# Designing a nanobody against a Ferrovum PD-(D/E)XK protein

The target is a PD-(D/E)XK endonuclease-like domain-containing protein from Ferrovum sp., possibly just one domain of it. The binder is a 125-residue nanobody.

Target sequence: MLTFNPERHEYRWNGQVVPSVTQVLEPLSDYSMVPVAVLERKKQIGLAVHAAIELDLKGDLDESTIHPAWEGYFHGWRKFKEQSGFVVESTEQRVFSEKYRFAGTLDLVGALHRVPALIDTKTTTVLMPTVGPQTAAYAEGIKKTRINRYALQLSPDGKYNLEPCTDKGDWATFQAALTLWYWRQKCKKQ

Starting design: QVQLVESGGGSVQAGGSLRLSCAASGYISDFKRMGWFRQAPGKEREGVAALIVGFGLKYYADSVKGRFTVSLDNAKNTVYLQMNSLKPEDTALYYCAATKGDTRNPWADDEYDYWGQGTQVTVSA

Every structure and binding effect described here is a computed prediction, not a measurement. Residues are numbered sequentially along each chain, without an antibody numbering scheme.

The starting design sits against a target helix running through E40, L47 and L55. In CDR2, binder F55 and L57 share target W70, and Y59 rests on target L55. In CDR3, binder R104 forms salt bridges with target E92 and D107, D110 and E111 pair with target R94, and T103 lies on target P6. From CDR1, K32 pairs with target E40.

Each mutant is compared with the parent, meaning the best design so far. Substitutions are always in the binder.

## 1. Y59->D

With Y59->D in the sequence, predicted affinity is about unchanged. Aspartate keeps the tyrosine's contact with target L55 and adds a salt bridge to target K58, but it also sits near the negative target D60. Attraction and repulsion may cancel. The parent stays.

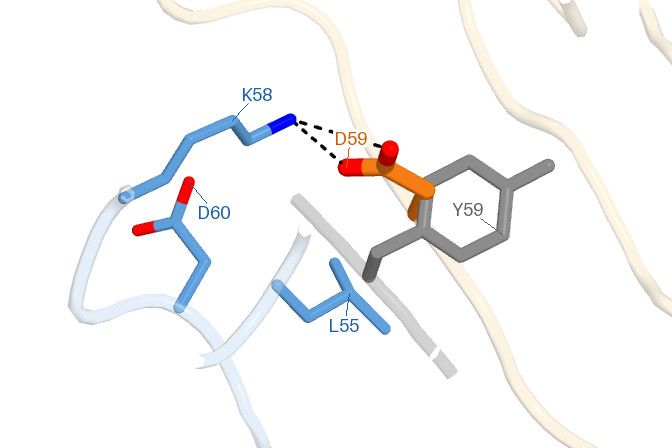
Y59->D beside target L55, K58 and D60, with the old side chain in gray, the new one in orange and target residues in blue. In every panel, a dashed line is a polar contact in that particular model; the text goes by what most predictions agree on, which may be fewer bonds.

## 2. G56->K/L57->F/E111->K/D113->K

G56->K/L57->F/E111->K/D113->K versus the parent: predicted binding favors the parent. The mutant cannot be placed reliably on the target. In the parent, binder L57 lies against target L61 and W70, E111 pairs with target R94, and D113 touches target P6. Extra bulk in CDR2 or a lysine facing R94 could hurt, but the four effects cannot be separated.

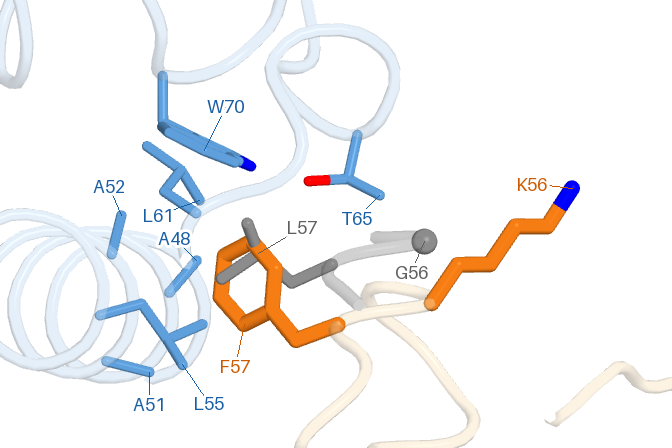
L57->F and G56->K with target A48, A51, A52, L55, L61, T65 and W70.

## 3. G56->P

Binding by the G56->P mutant is predicted to trail the parent's by far, and no dependable pose emerges. The glycine only grazes target T65, so lost contacts explain little. Glycine permits backbone angles that other residues resist, and CDR2 may need them here.

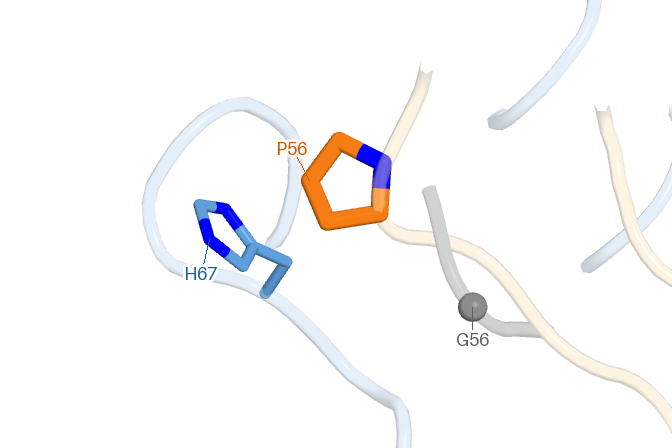
G56->P near target H67.

## 4. G56->V

Once G56->V is in place, affinity is expected to be lower, and the pose is again uncertain. Valine lacks proline's ring, but its branched side chain also restricts the backbone. This supports the inference that glycine serves the shape of the loop.

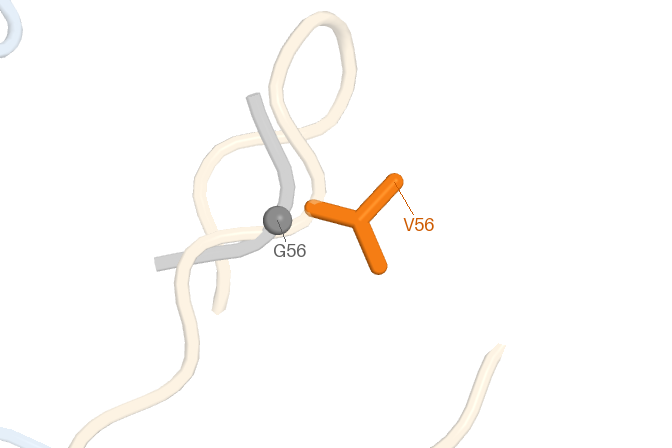
G56->V, with no target residue close enough to be drawn.

## 5. Y59->W

Y59->W against the parent: the predicted advantage goes to the parent. Tyrosine packs against target L55, whereas the tryptophan mutant has no trustworthy placement. Since the smaller aspartate is tolerated, the double ring may be too large for this spot.

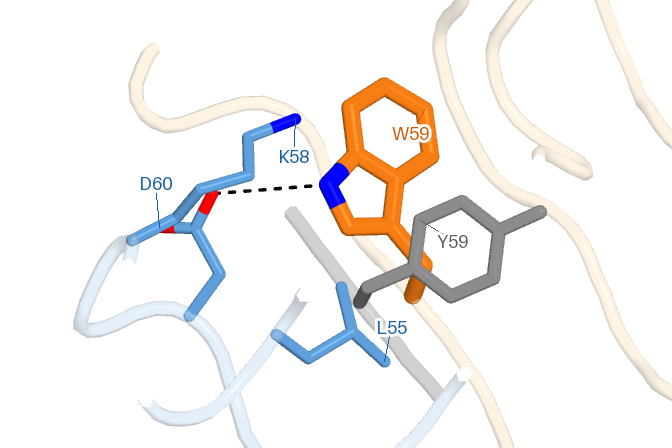
Y59->W with target L55, K58 and D60.

## 6. F55->A

Modelled binding of the F55->A mutant falls short of the parent's. The phenyl ring spans target Q44, A48, H67, A69 and W70, and without it the binding geometry becomes uncertain. A methyl group presumably cannot cover such a broad surface.

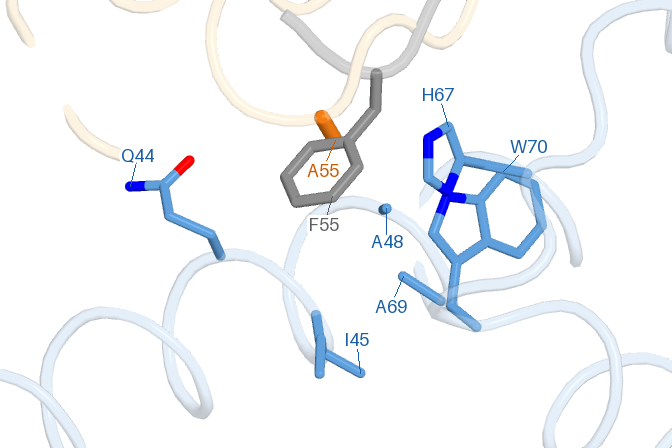
F55->A among target Q44, I45, A48, H67, A69 and W70.

## 7. G101->A

With G101->A, predicted affinity is much higher. The glycine merely brushes target P6 and E7, while alanine packs against the P6 ring. The added methyl offers nonpolar contact and may also steady CDR3.

Elsewhere, binder L57 gains target A48, and binder K65 and P106 each lose a contact. The same shifts accompany the neutral Y59->D, so they are unlikely to explain the gain. This mutant becomes the parent.

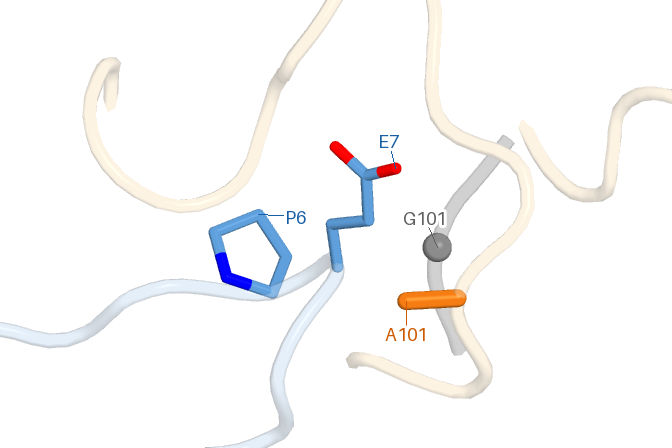
G101->A beside target P6 and E7.

## 8. K100->S

K100->S versus the parent: computed binding strongly favors the parent. In this background, neither lysine nor serine holds a steady contact with the target, so the contacts do not explain the result. Lysine stays.

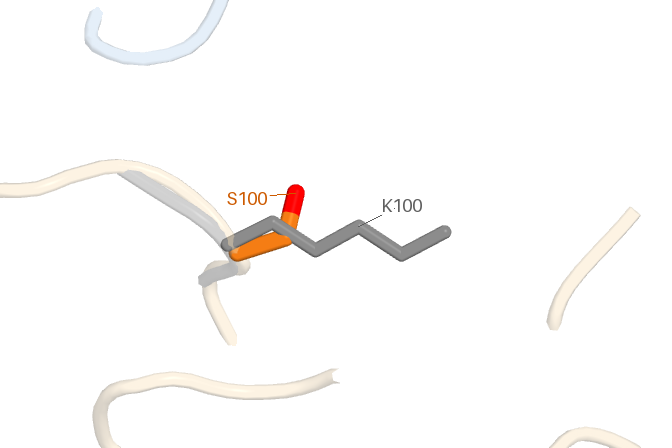
K100->S, with no target residue near enough to appear.

## 9. G54->E/T99->V/D102->L/E111->S

Binding by the G54->E/T99->V/D102->L/E111->S mutant is predicted to surpass the parent's. Binder G54 hardly reaches target H67, but E54 forms a salt bridge with target R41 and a hydrogen bond with Q44. V99 packs on target P6, which threonine only skims. L102 removes a negative charge near target E40 and extends the contact from target K43 to Q44 and L47, whose carbon-rich side chains suit leucine.

There are losses too. S111 gives up glutamate's packing on target F4 and its salt bridge to R94. Binder K32 loses target E40, F55 loses target Q44, and R104 loses its hydrogen bond to target H50. No single substitution can take the credit, and all four pass into the new parent.

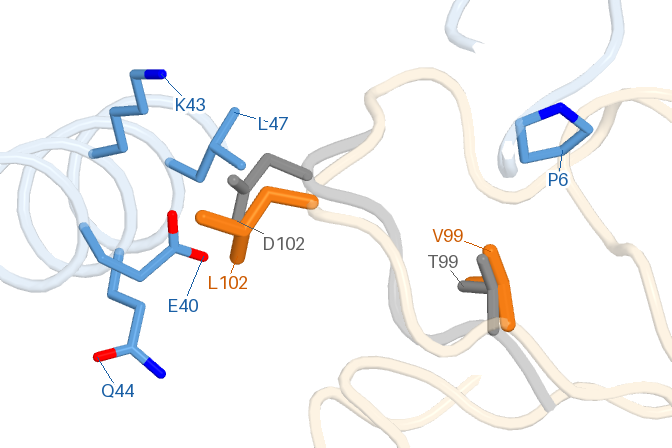
D102->L and T99->V with target P6, E40, K43, Q44 and L47.

## 10. E54->Q

Once E54->Q is introduced, affinity is predicted to be far lower, with no reliable pose. Glutamine is about the size of glutamate and can still form hydrogen bonds, but it cannot make the salt bridge to target R41. The charge therefore seems to be what matters in this parent.

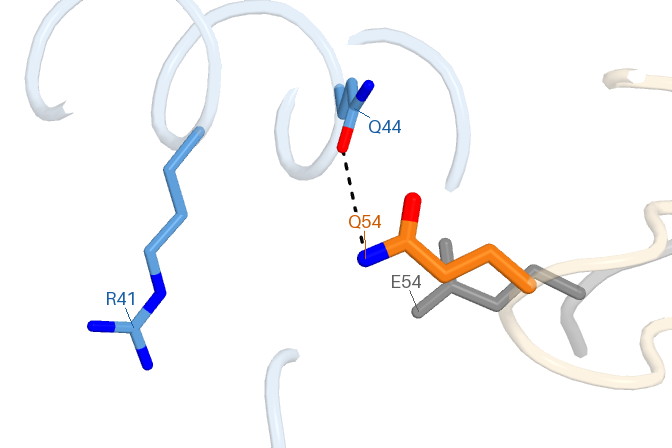
E54->Q with target R41 and Q44.

## 11. F55->G/G56->S/R104->L/N105->R

F55->G/G56->S/R104->L/N105->R against the parent: a large predicted advantage to the parent. The mutant finds no convincing placement. It removes the ring lying on target A48, H67 and W70 and replaces the neighboring glycine. Leucine cannot reproduce binder R104's salt bridges to target E92 and D107, and the new arginine at 105 may be repelled by target R94, which the asparagine barely reaches. Each is a plausible cost, but none is isolated here.

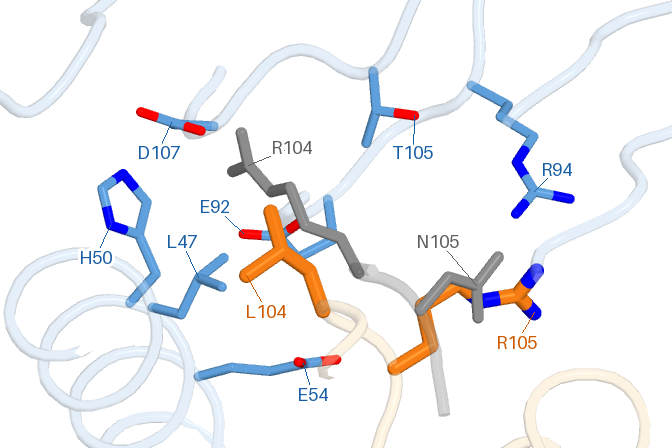
R104->L and N105->R with target L47, H50, E54, E92, R94, T105 and D107.

## 12. T103->D

The T103->D mutant is expected to bind far more weakly than the parent. Aspartate keeps the threonine's contacts with target F4 and P6 and even adds a salt bridge to target R94. However, binder L102 loses target K43 and Q44, and binder D110 loses its hydrogen bond to the F4 backbone. A charge probably suits this nonpolar patch less well than threonine's methyl does.

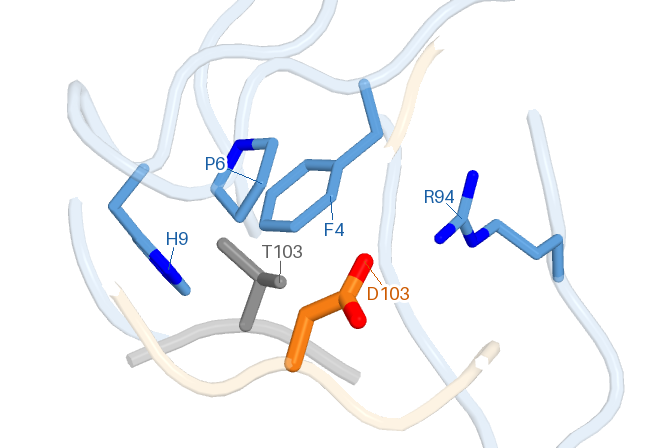
T103->D with target F4, P6, H9 and R94.

## 13. L57->H

With L57->H, predicted affinity drops sharply. Leucine packs against target A48, L55, T65 and W70. Histidine keeps all but T65, adds A51 and A52, and hydrogen-bonds to the A48 backbone. Meanwhile, binder L102 loses target K43 and R104 loses target L47. A rigid, polar ring may fit this largely hydrophobic site poorly, however many residues it touches.

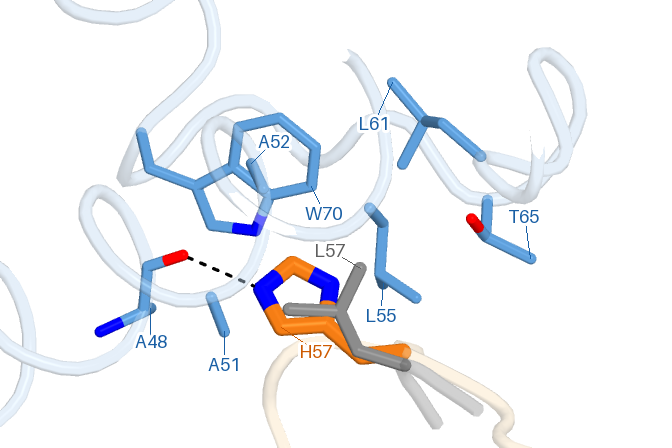
L57->H among target A48, A51, A52, L55, L61, T65 and W70.

## 14. T103->S

T103->S versus the parent: the prediction favors the parent. Serine retains the hydroxyl but lacks the methyl, and packing on target F4 and P6 gives way to a faint touch on L47. Binder D113 also loses a hydrogen bond to the target E7 backbone. As with aspartate, the results suggest that threonine's nonpolar branch is useful.

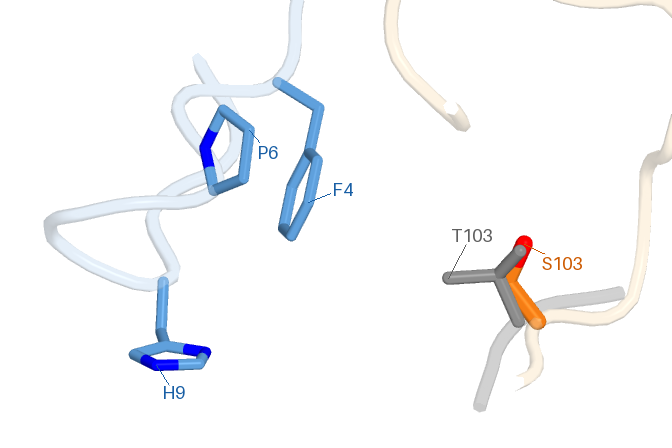
T103->S with target F4, P6 and H9.

## 15. K32->Y

Modelled binding of the K32->Y mutant exceeds the parent's. By now the lysine has no salt bridge to target E40 and only grazes Q44. Tyrosine packs against target L47, probably extending the nonpolar cover supplied by binder L102 and R104. This mutant becomes the parent.

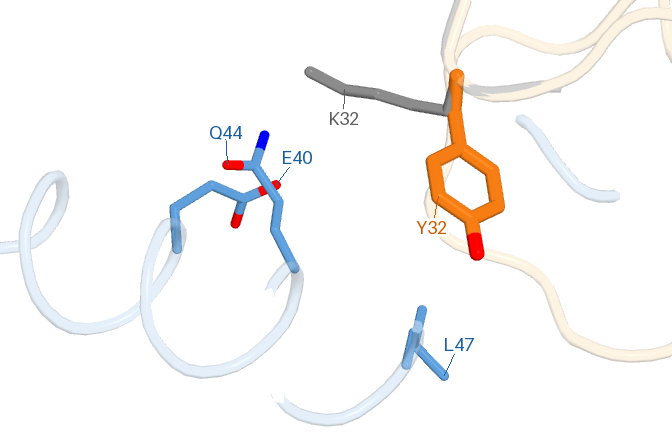
K32->Y with target E40, Q44 and L47.

## 16. Y32->A

Once Y32->A is made, affinity is predicted to be lower. Alanine loses target L47 and holds no other steady contact. Binder A101 also loses target P6, and L102 loses target K43 and Q44. The ring may thus both cover L47 and support CDR3, so tyrosine stays.

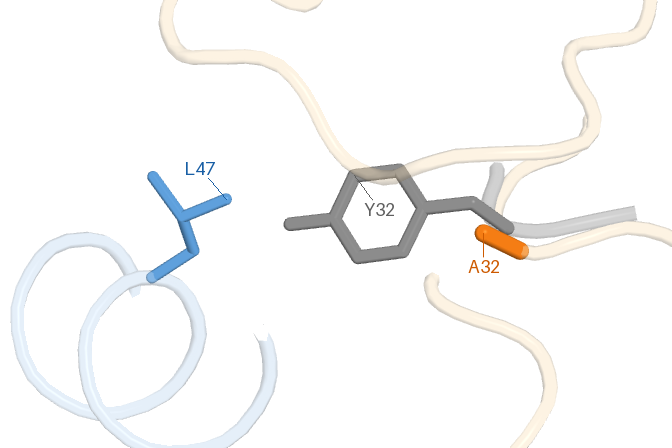
Y32->A near target L47.

## What this target wants from a binder

The best design is mutant 15, which carries K32->Y/G54->E/T99->V/G101->A/D102->L/E111->S. Its modelled interface is confident, and it is predicted to bind far better than the starting design.

Final sequence: QVQLVESGGGSVQAGGSLRLSCAASGYISDFYRMGWFRQAPGKEREGVAALIVEFGLKYYADSVKGRFTVSLDNAKNTVYLQMNSLKPEDTALYYCAAVKALTRNPWADDSYDYWGQGTQVTVSA

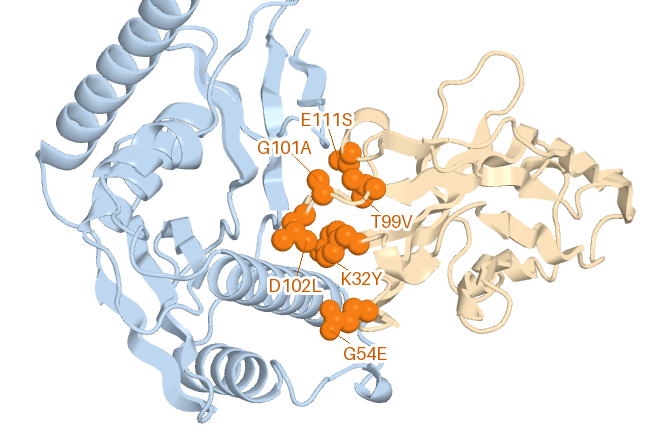
The final complex, with the target in pale blue, the binder in pale orange and side chains that differ from the start as orange spheres.

Along the target helix, the predictions favor nonpolar cover: phenylalanine at binder 55 and leucine at 57 against target A48 and W70, and tyrosine at 32 against target L47. At target F4 and P6, they favor compact binder side chains with methyl groups, namely A101 and T103. Binder V99 and L102 fit these patterns, although they are tested only in a group.

Charges appear to help at particular places. The clearest case is binder E54 opposite target R41. The final model also pairs binder R104 with target E92 and D107, and binder D110 with target R94, though neither binder residue is tested alone.

The predictions favor keeping binder G56 and K100, despite their sparse contacts. They disfavor alanine at 32 or 55, glutamine at 54, histidine at 57, tryptophan at 59, and aspartate or serine at 103. On this target's nonpolar patches, an extra salt bridge or hydrogen bond does not appear to make up for a less suitable side chain.